Minibinder variants against HutX

The target is the bacterial heme utilization cytosolic carrier protein HutX.

Target sequence: MSDLQQKIKEQIQKDDKYTVAKLAQALNVKEIDILLNLPNEVATHANGDKFDEIIGELETWGEVLIVKNTPSFILEIRSKIGKGSYMRGYYNFSHEAPLSGHLKASDIDKIVFLSAKVVMGMISHSVMFLDKDGNDIFKVYVARDKNREFIPEQLEKFQALKKSFEK

Starting binder sequence: SVDEFVDAMSDDELEQLLDILGLDDKEELKKFIRNPKNKEKTLKGLYKFVYEYVREYDPGTSFIDALDYAEDFVESQ

Computed backbone of the complex, before any changes:
């Protein structure tokens, strides 16, 4: 276990209501350093060259919640991820789904599968697509139904995919 | 329940929500939330709290999911 991994475990034992941001601040590291060193139960990760495999799995999940947060704009879209295609160095999302557009997939450095306690004690399950600087390009959340319960098939697929990248 | 909701919040979350609502401590917050006259103020306070806290401290949360959770809590009271 790395020194950072041990420090993270110690911080989590002291405060089980941590966030990635607070851990990074407490340990004086970048948030990406936290994300890559969380216990397997909380996070697993893949290199960006696994994007085609991972996005292909997400195509089978049905409607998900797709998120991009910026300081001035929080964008959240309920959409399936349709079968995309490559053109001119971009991965092009399907035009047949609400999420459309063009992703420079070569900019993806890490893909993180995160199962974490979040604000107000909620549980979140997400796939984070990160660039080489550790900034999110976009995120995909396991969706919830109208009763606020995770969609069971989607959660099962998320957990299987996350587990397949355990260290 | 109000107790479960408030007790699930971290000290940092409580500090920010208390500041937003102009309250002094956890027990005052519980009394405030339990009072049906404060229902709308509680909801607006939670919206502001989610917006400010999630953007700064919780990159692992969907804004929509957090707002929906807060709404469900308030409506269940």
């Amino acid at each position: 276990m790395s020194d950072l991994q041990q420090k993270i475990k110690e911080q989590i034992q002291k405060d089980d209501k941590y966030t990635v941001a607070k851990l990074a601040q407490a340990l004086n590291v970048k948030e990406i350093d936290i994300l890559l060193n969380l216990p397997n139960e909380v996070a697993t990760h893949a290199n960006g060259d696994k994007f085609d495999e991972i996005i292909g799995e997400l195509e089978t999940w049905g409607e998900v919640l797709i998120v991009k947060n910026t300081p001035s704009f929080i964008l959240e879209i309920r959409s399936k991820i349709g079968k995309g295609s490559y053109m001119r160095g971009y991965y092009n999302f399907s035009h047949e789904a609400p999420l459309s557009g063009h992703l420079k997939a070569s900019d993806i450095d890490k893909i993180v599968f995160l199962s974490a306690k979040v604000v107000m004690g909620m549980i979140s399950h997400s796939v984070m697509f990160l660039d080489k600087d550790g900034n999110d390009i976009f995120k995909v959340y396991v969706a919830r139904d109208k009763n606020r319960e995770f969609i069971p098939e989607q959660l099962e697929k998320f957990q299987a995919l996350k587990k397949s990248f355990e260290k | 329940s109000v107790d479960e909701f408030v007790d699930a919040m971290s000290d940092d979350e409580l500090e920010q929500l208390l500041d937003i609502l102009g309250l002094d401590d956890k027990e005052e917050l519980k009394k405030f939330i339990r009072n049906p006259k404060n229902k709308e103020k509680t909801l607006k306070g939670l919206y502001k709290f989610v917006y400010e806290y999630v953007r700064e401290y919780d990159p692992g949360t969907s804004f929509i999911d957090a707002l929906d959770y807060a709404e469900d809590f308030v409506e269940s009271q």

All structures and effects described here are model predictions, and none has been tested in an experiment.

Per the model, swapping F to Y at binder position 5 probably impairs recognition of the target. F5 lies against target M120, whereas the Y5 variant cannot be placed on the target with confidence. The added hydroxyl may be a poor fit beside a nonpolar methionine.

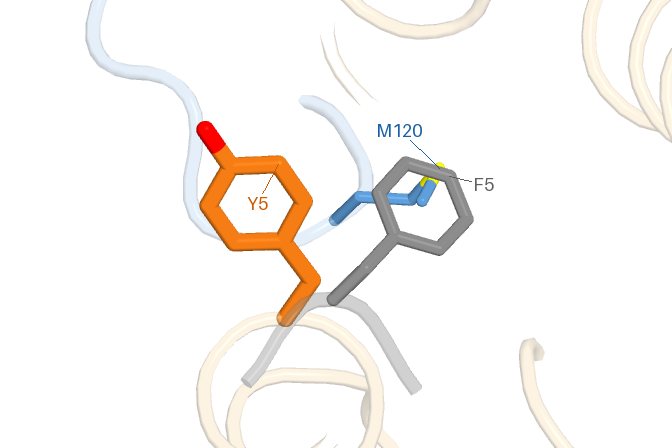
F to Y at position 5 near target M120, with the old side chain gray, the new one orange and target residues blue. In every panel, a dashed line is a polar contact in that particular model; the text follows the consensus of the predictions, so the two can differ.

Swapping S to T at position 10 together with E to K at position 13 greatly weakens predicted binding. S10 rests against target K17, while E13 touches target V119 and hydrogen-bonds to the M120 backbone. The variant has no reliable docked structure. Lysine cannot accept a hydrogen bond as glutamate does, but either swap could be responsible.

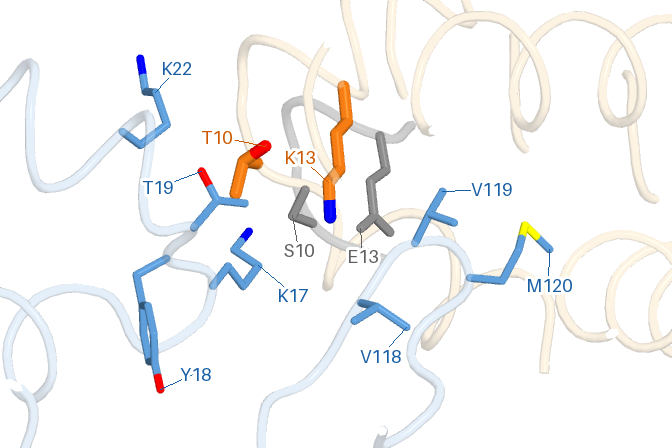
S to T at position 10 and E to K at position 13, with target K17, K22, V119 and M120.

Following a swap of M to D at position 9, the binder is predicted to bind much more weakly. The backbone of loop residue M9 hydrogen-bonds to target K17, and with D9 the placement of the binder becomes uncertain. Aspartate could make the same backbone bond, so the trouble may be its charge near the nonpolar target M120.

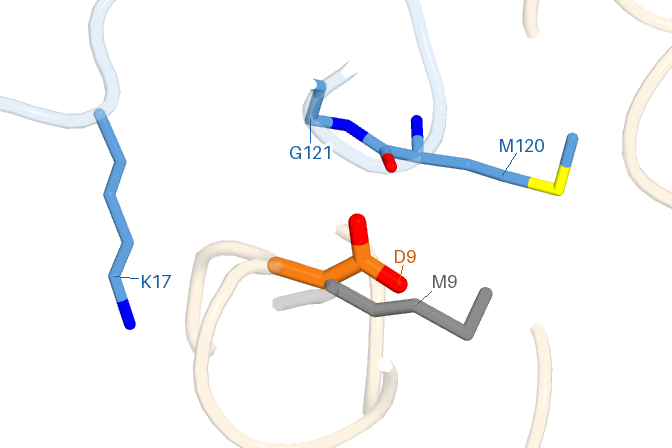
M to D at position 9, with target K17, M120 and G121.

When F to I at position 63 is introduced into the running best, still the starting design, predicted binding holds steady. Both residues, in helix 5, contact target I74 and bond to E76 through their backbone. A branched hydrophobic side chain apparently serves as well as a ring. The swap is not kept.

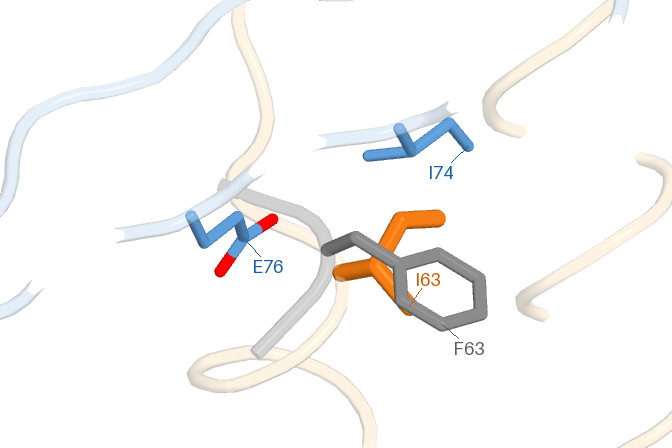
F to I at position 63, with target I74 and E76.

Per the model, E to W at position 13 with Y to F at position 69 probably impairs recognition severely. Tryptophan replaces the carboxylate that bonds to the target M120 backbone, and phenylalanine removes the hydroxyl from a ring lying against target M120 and M122. No dependable complex emerges, and the two effects cannot be separated.

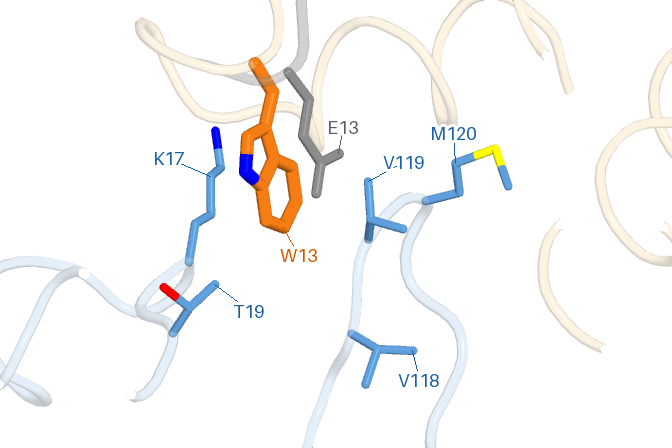
E to W at position 13, with target K17, V119 and M120.

Swapping R to E at position 55 has essentially no effect on predicted binding. R55, in helix 4, leans on target P71, while E55 makes no lasting contact, and binder T61 loses its backbone bond to target Y141. Neither contact seems essential. The starting design remains the running best.

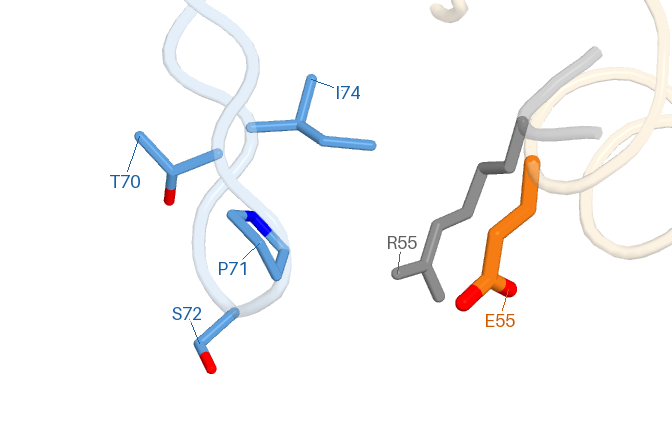
R to E at position 55, with target P71 and I74.

Following Y to N at position 57, the binder is predicted to bind much more strongly. Y57, in helix 4, only grazes target T19 and A21, and N57 has no persistent contact. Elsewhere, binder P59 gains side-chain contact and a backbone-to-backbone hydrogen bond with target V119, and binder M9 reaches M120, although binder T61 and S62 lose contacts. Removing the bulky ring may let the adjacent loop settle differently. This variant becomes the running best.

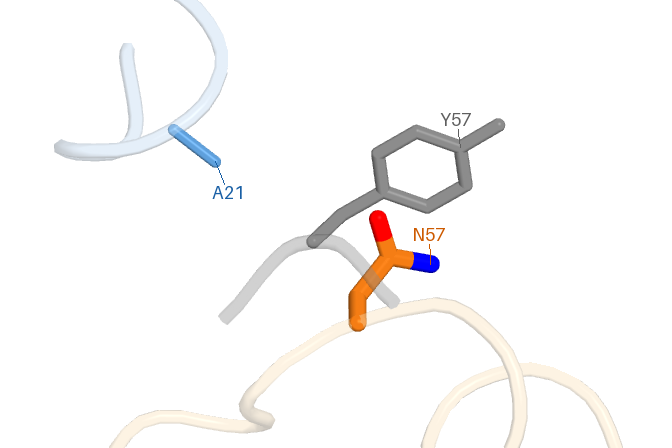
Y to N at position 57, with target A21.

When A to P at position 8 and A to G at position 70 are introduced into the running best, predicted binding declines sharply. Both alanines are marginal to the interface. P8 gains a backbone bond to target K17, but binder P59 loses its hold on V119 and binder V50 leaves M120. Proline and glycine both tend to destabilize helices, so either may disturb helix 1 or helix 5.

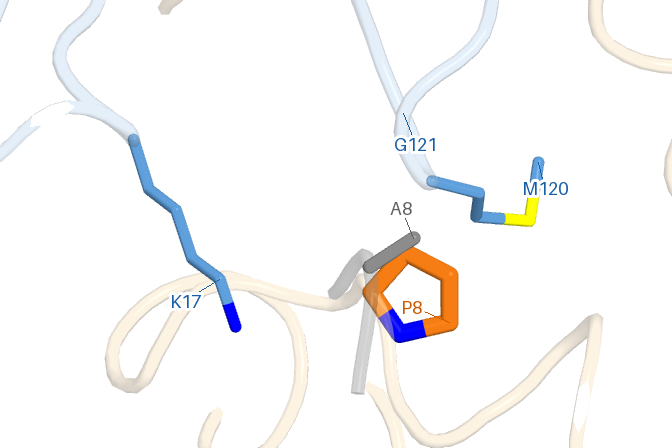
A to P at position 8, with target K17, M120 and G121.

Per the model, F to K at position 49 with P to G at position 59 probably impairs recognition greatly. F49 covers target V119 and M120, whereas K49 just brushes V119. G59 gives up the proline's contacts with V119, and binder D58 ends up near the like-charged target D136. Lost hydrophobic cover and a looser loop are both plausible causes.

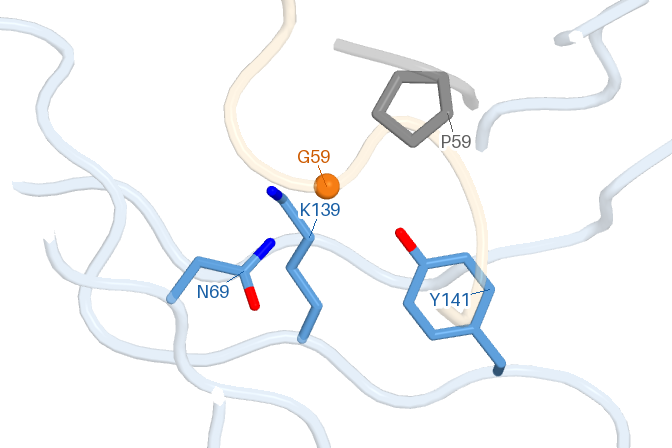
P to G at position 59, with target N69, K139 and Y141 and the old binder laid onto the new pose.

Swapping M to F at position 9 and G to Q at position 60 improves predicted binding. F9 retains the backbone bond to target K17 and the contact with M120. G60 offers a backbone bond to target S124, while Q60 reaches V20, L114 and M128 and bonds through its backbone to Y141. Binder S10 also gains a hydrogen bond to target K22. The glutamine plausibly fills space that glycine leaves empty, though the gain belongs to the pair. Both swaps are carried forward.

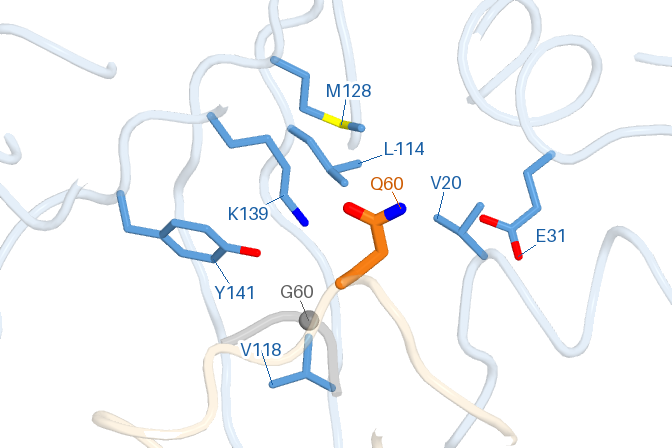
G to Q at position 60, with target V20, L114, M128 and Y141.

Following F to L at position 5 and D to L at position 72, the binder is predicted to bind more weakly. L5 loses the faint contact that F5 now has with target M120. L72 touches target N147 and R148, but lacks the negative charge that D72 holds beside R148. Binder F49 also slips off V119. Any of these differences could contribute.

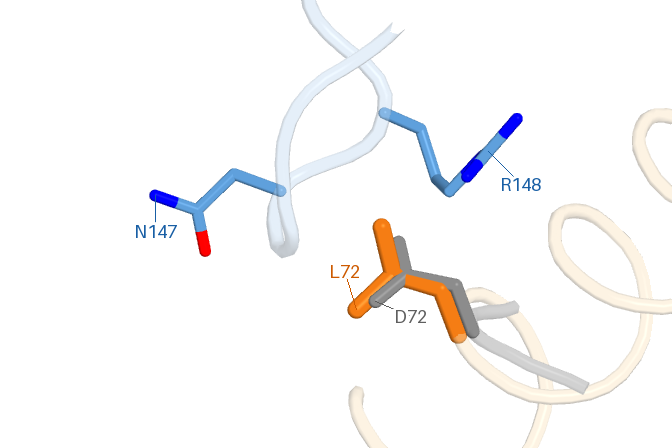
D to L at position 72, with target N147 and R148.

When E to Y at position 13, R to I at position 55 and P to Y at position 59 are introduced into the running best, predicted binding declines steeply. Y13 loses the glutamate's bond to the target M120 backbone, and I55 trades a hydrogen bond to P71 for nonpolar contacts. Y59 reaches target V20, E31, L35 and M128, but the whole binder shifts, separating its F49 from M120 and its V54 from V119. The new contacts apparently do not make up for those lost.

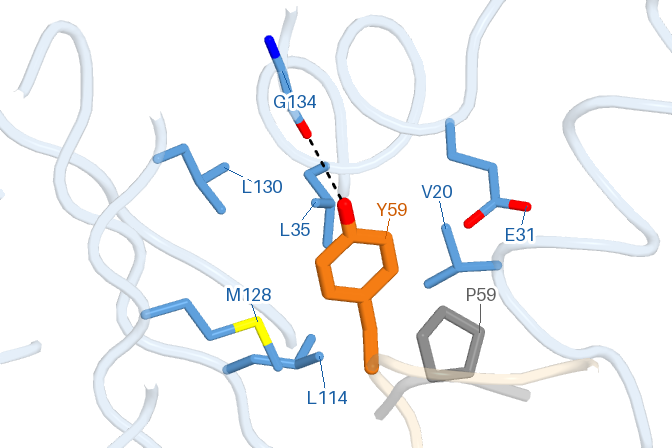
P to Y at position 59, with target V20, E31, L35 and M128 and the old binder laid onto the new pose.

Per the model, combining Y to K at position 47, D to S at position 58 and T to A at position 61 probably enhances recognition. Position 47 stays clear of the target. S58 bonds to the backbone of target V118, where D58 bonds to that of V119. A61 gives up a hydrogen bond but nestles against both valines, and binder Q60 gains a hydrogen bond to target E31. Smaller side chains may let the loop fit more closely, though no swap is tested alone. All three join the running best.

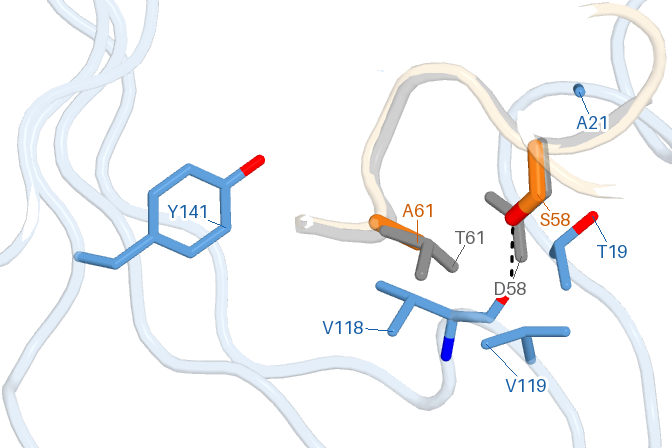
T to A at position 61 and D to S at position 58, with target V118, V119 and Y141.

Swapping A to Q at position 8 and F to R at position 63 greatly weakens predicted binding. Q8 gains contact with target G121. R63 keeps the backbone bond to E76 but loses I74, as does binder R55. Since isoleucine is tolerated at 63, lost hydrophobic contact is a reasonable explanation, though Q8 may share the blame.

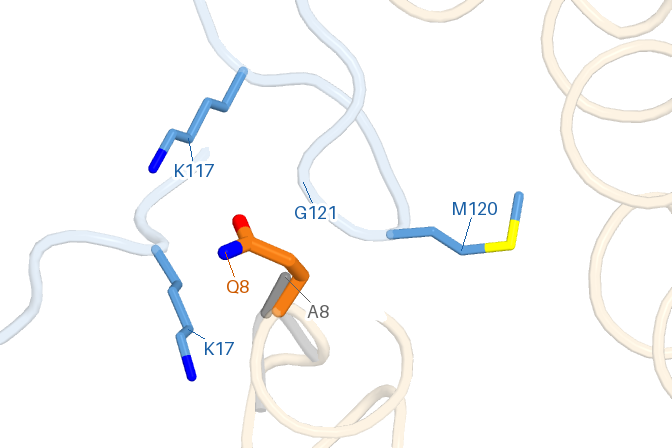
A to Q at position 8, with target K17, M120 and G121.

Following I to S at position 64, the binder is predicted to bind about as strongly as before. S64 keeps the contact with target L65 and the backbone bond to E76, and replaces packing against E76 with another hydrogen bond. The exchange seems roughly even, and the running best retains I64.

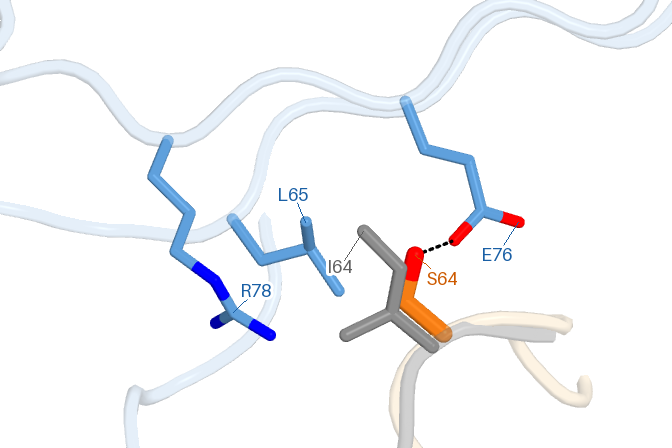
I to S at position 64, with target L65, E76 and R78.

When Q to T at position 60 is introduced into the running best, predicted binding declines sharply. T60 still touches target V20 and L114 and keeps the backbone bond to Y141, but the hydrogen bond to E31 disappears, as does binder R55's contact with I74. Threonine is probably too short to fill the site and reach the glutamate.

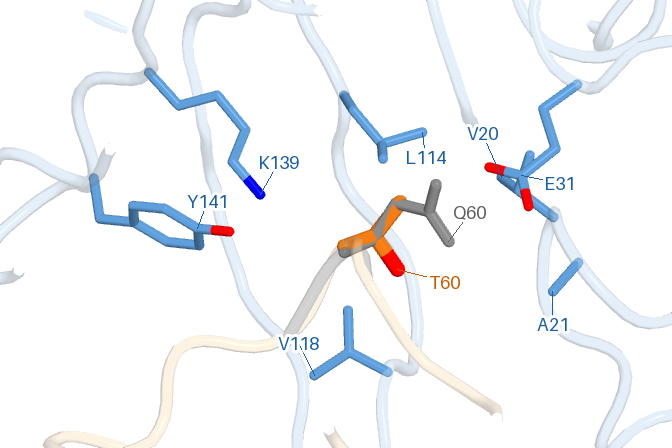
Q to T at position 60, with target V20, E31, L114 and Y141.

Per the model, F to Y at position 9, R to Q at position 55 and Y to H at position 69 together probably impair recognition. All three keep their target partners, and Q55 adds a bond to the P71 backbone, so the contacts do not explain the decline. More polar rings beside target M120 and M122 are one possibility.

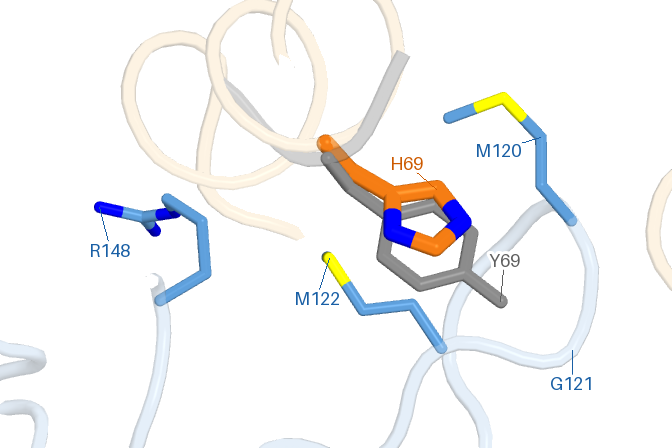
Y to H at position 69, with target M120, M122 and R148.

Swapping Y to L at position 53 and P to G at position 59 greatly weakens predicted binding. L53 still touches target V119, and G59 adds a backbone bond to Y141 alongside the one to K139. However, binder F49 and V54 both leave V119, and binder S10 loses its bond to K22. The smaller side chain or the more flexible loop may loosen the packing around V119.

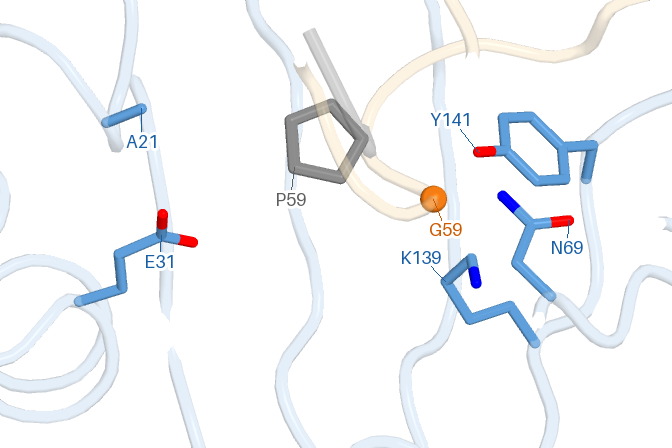
P to G at position 59, with target N69, K139 and Y141.

The best design overall is predicted to bind far better than the start. It carries F9, K47, N57, S58, Q60 and A61.

Final binder sequence: SVDEFVDAFSDDELEQLLDILGLDDKEELKKFIRNPKNKEKTLKGLKKFVYEYVRENSPQASFIDALDYAEDFVESQ

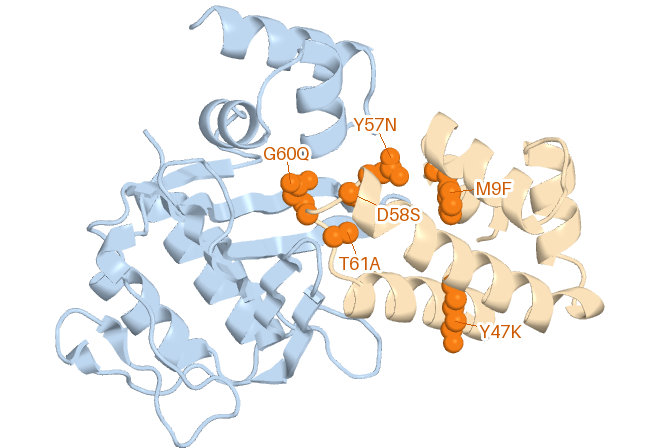
The final complex, with the target pale blue, the binder pale orange and the side chains that differ from the start as orange spheres.

The predictions favor a binder that surrounds target V119, M120 and M122 with hydrophobic or aromatic side chains, here F9, F49, V50, Y53, V54 and Y69. In and just before the binder's loop from 58 to 62, they favor asparagine over tyrosine at 57, small residues at 58 and 61, proline at 59, and a long glutamine at 60 that lies against target V20 and L114 and bonds to E31. Of these loop preferences, only those at 57 and 60 rest on single swaps.

Binder position 63 appears to need a hydrophobic side chain for target I74, while 55 and 64 tolerate the single swaps tried. At the edges, the favored design places E13 at the target M120 backbone, and pairs D12, D68 and D72 with target K22, R78 and R148. The predictions argue against aspartate at 9, tyrosine at 5 and threonine at 60. Replacing E13 or P59, or putting proline or glycine into helices, also looks risky, although those swaps appear only alongside others.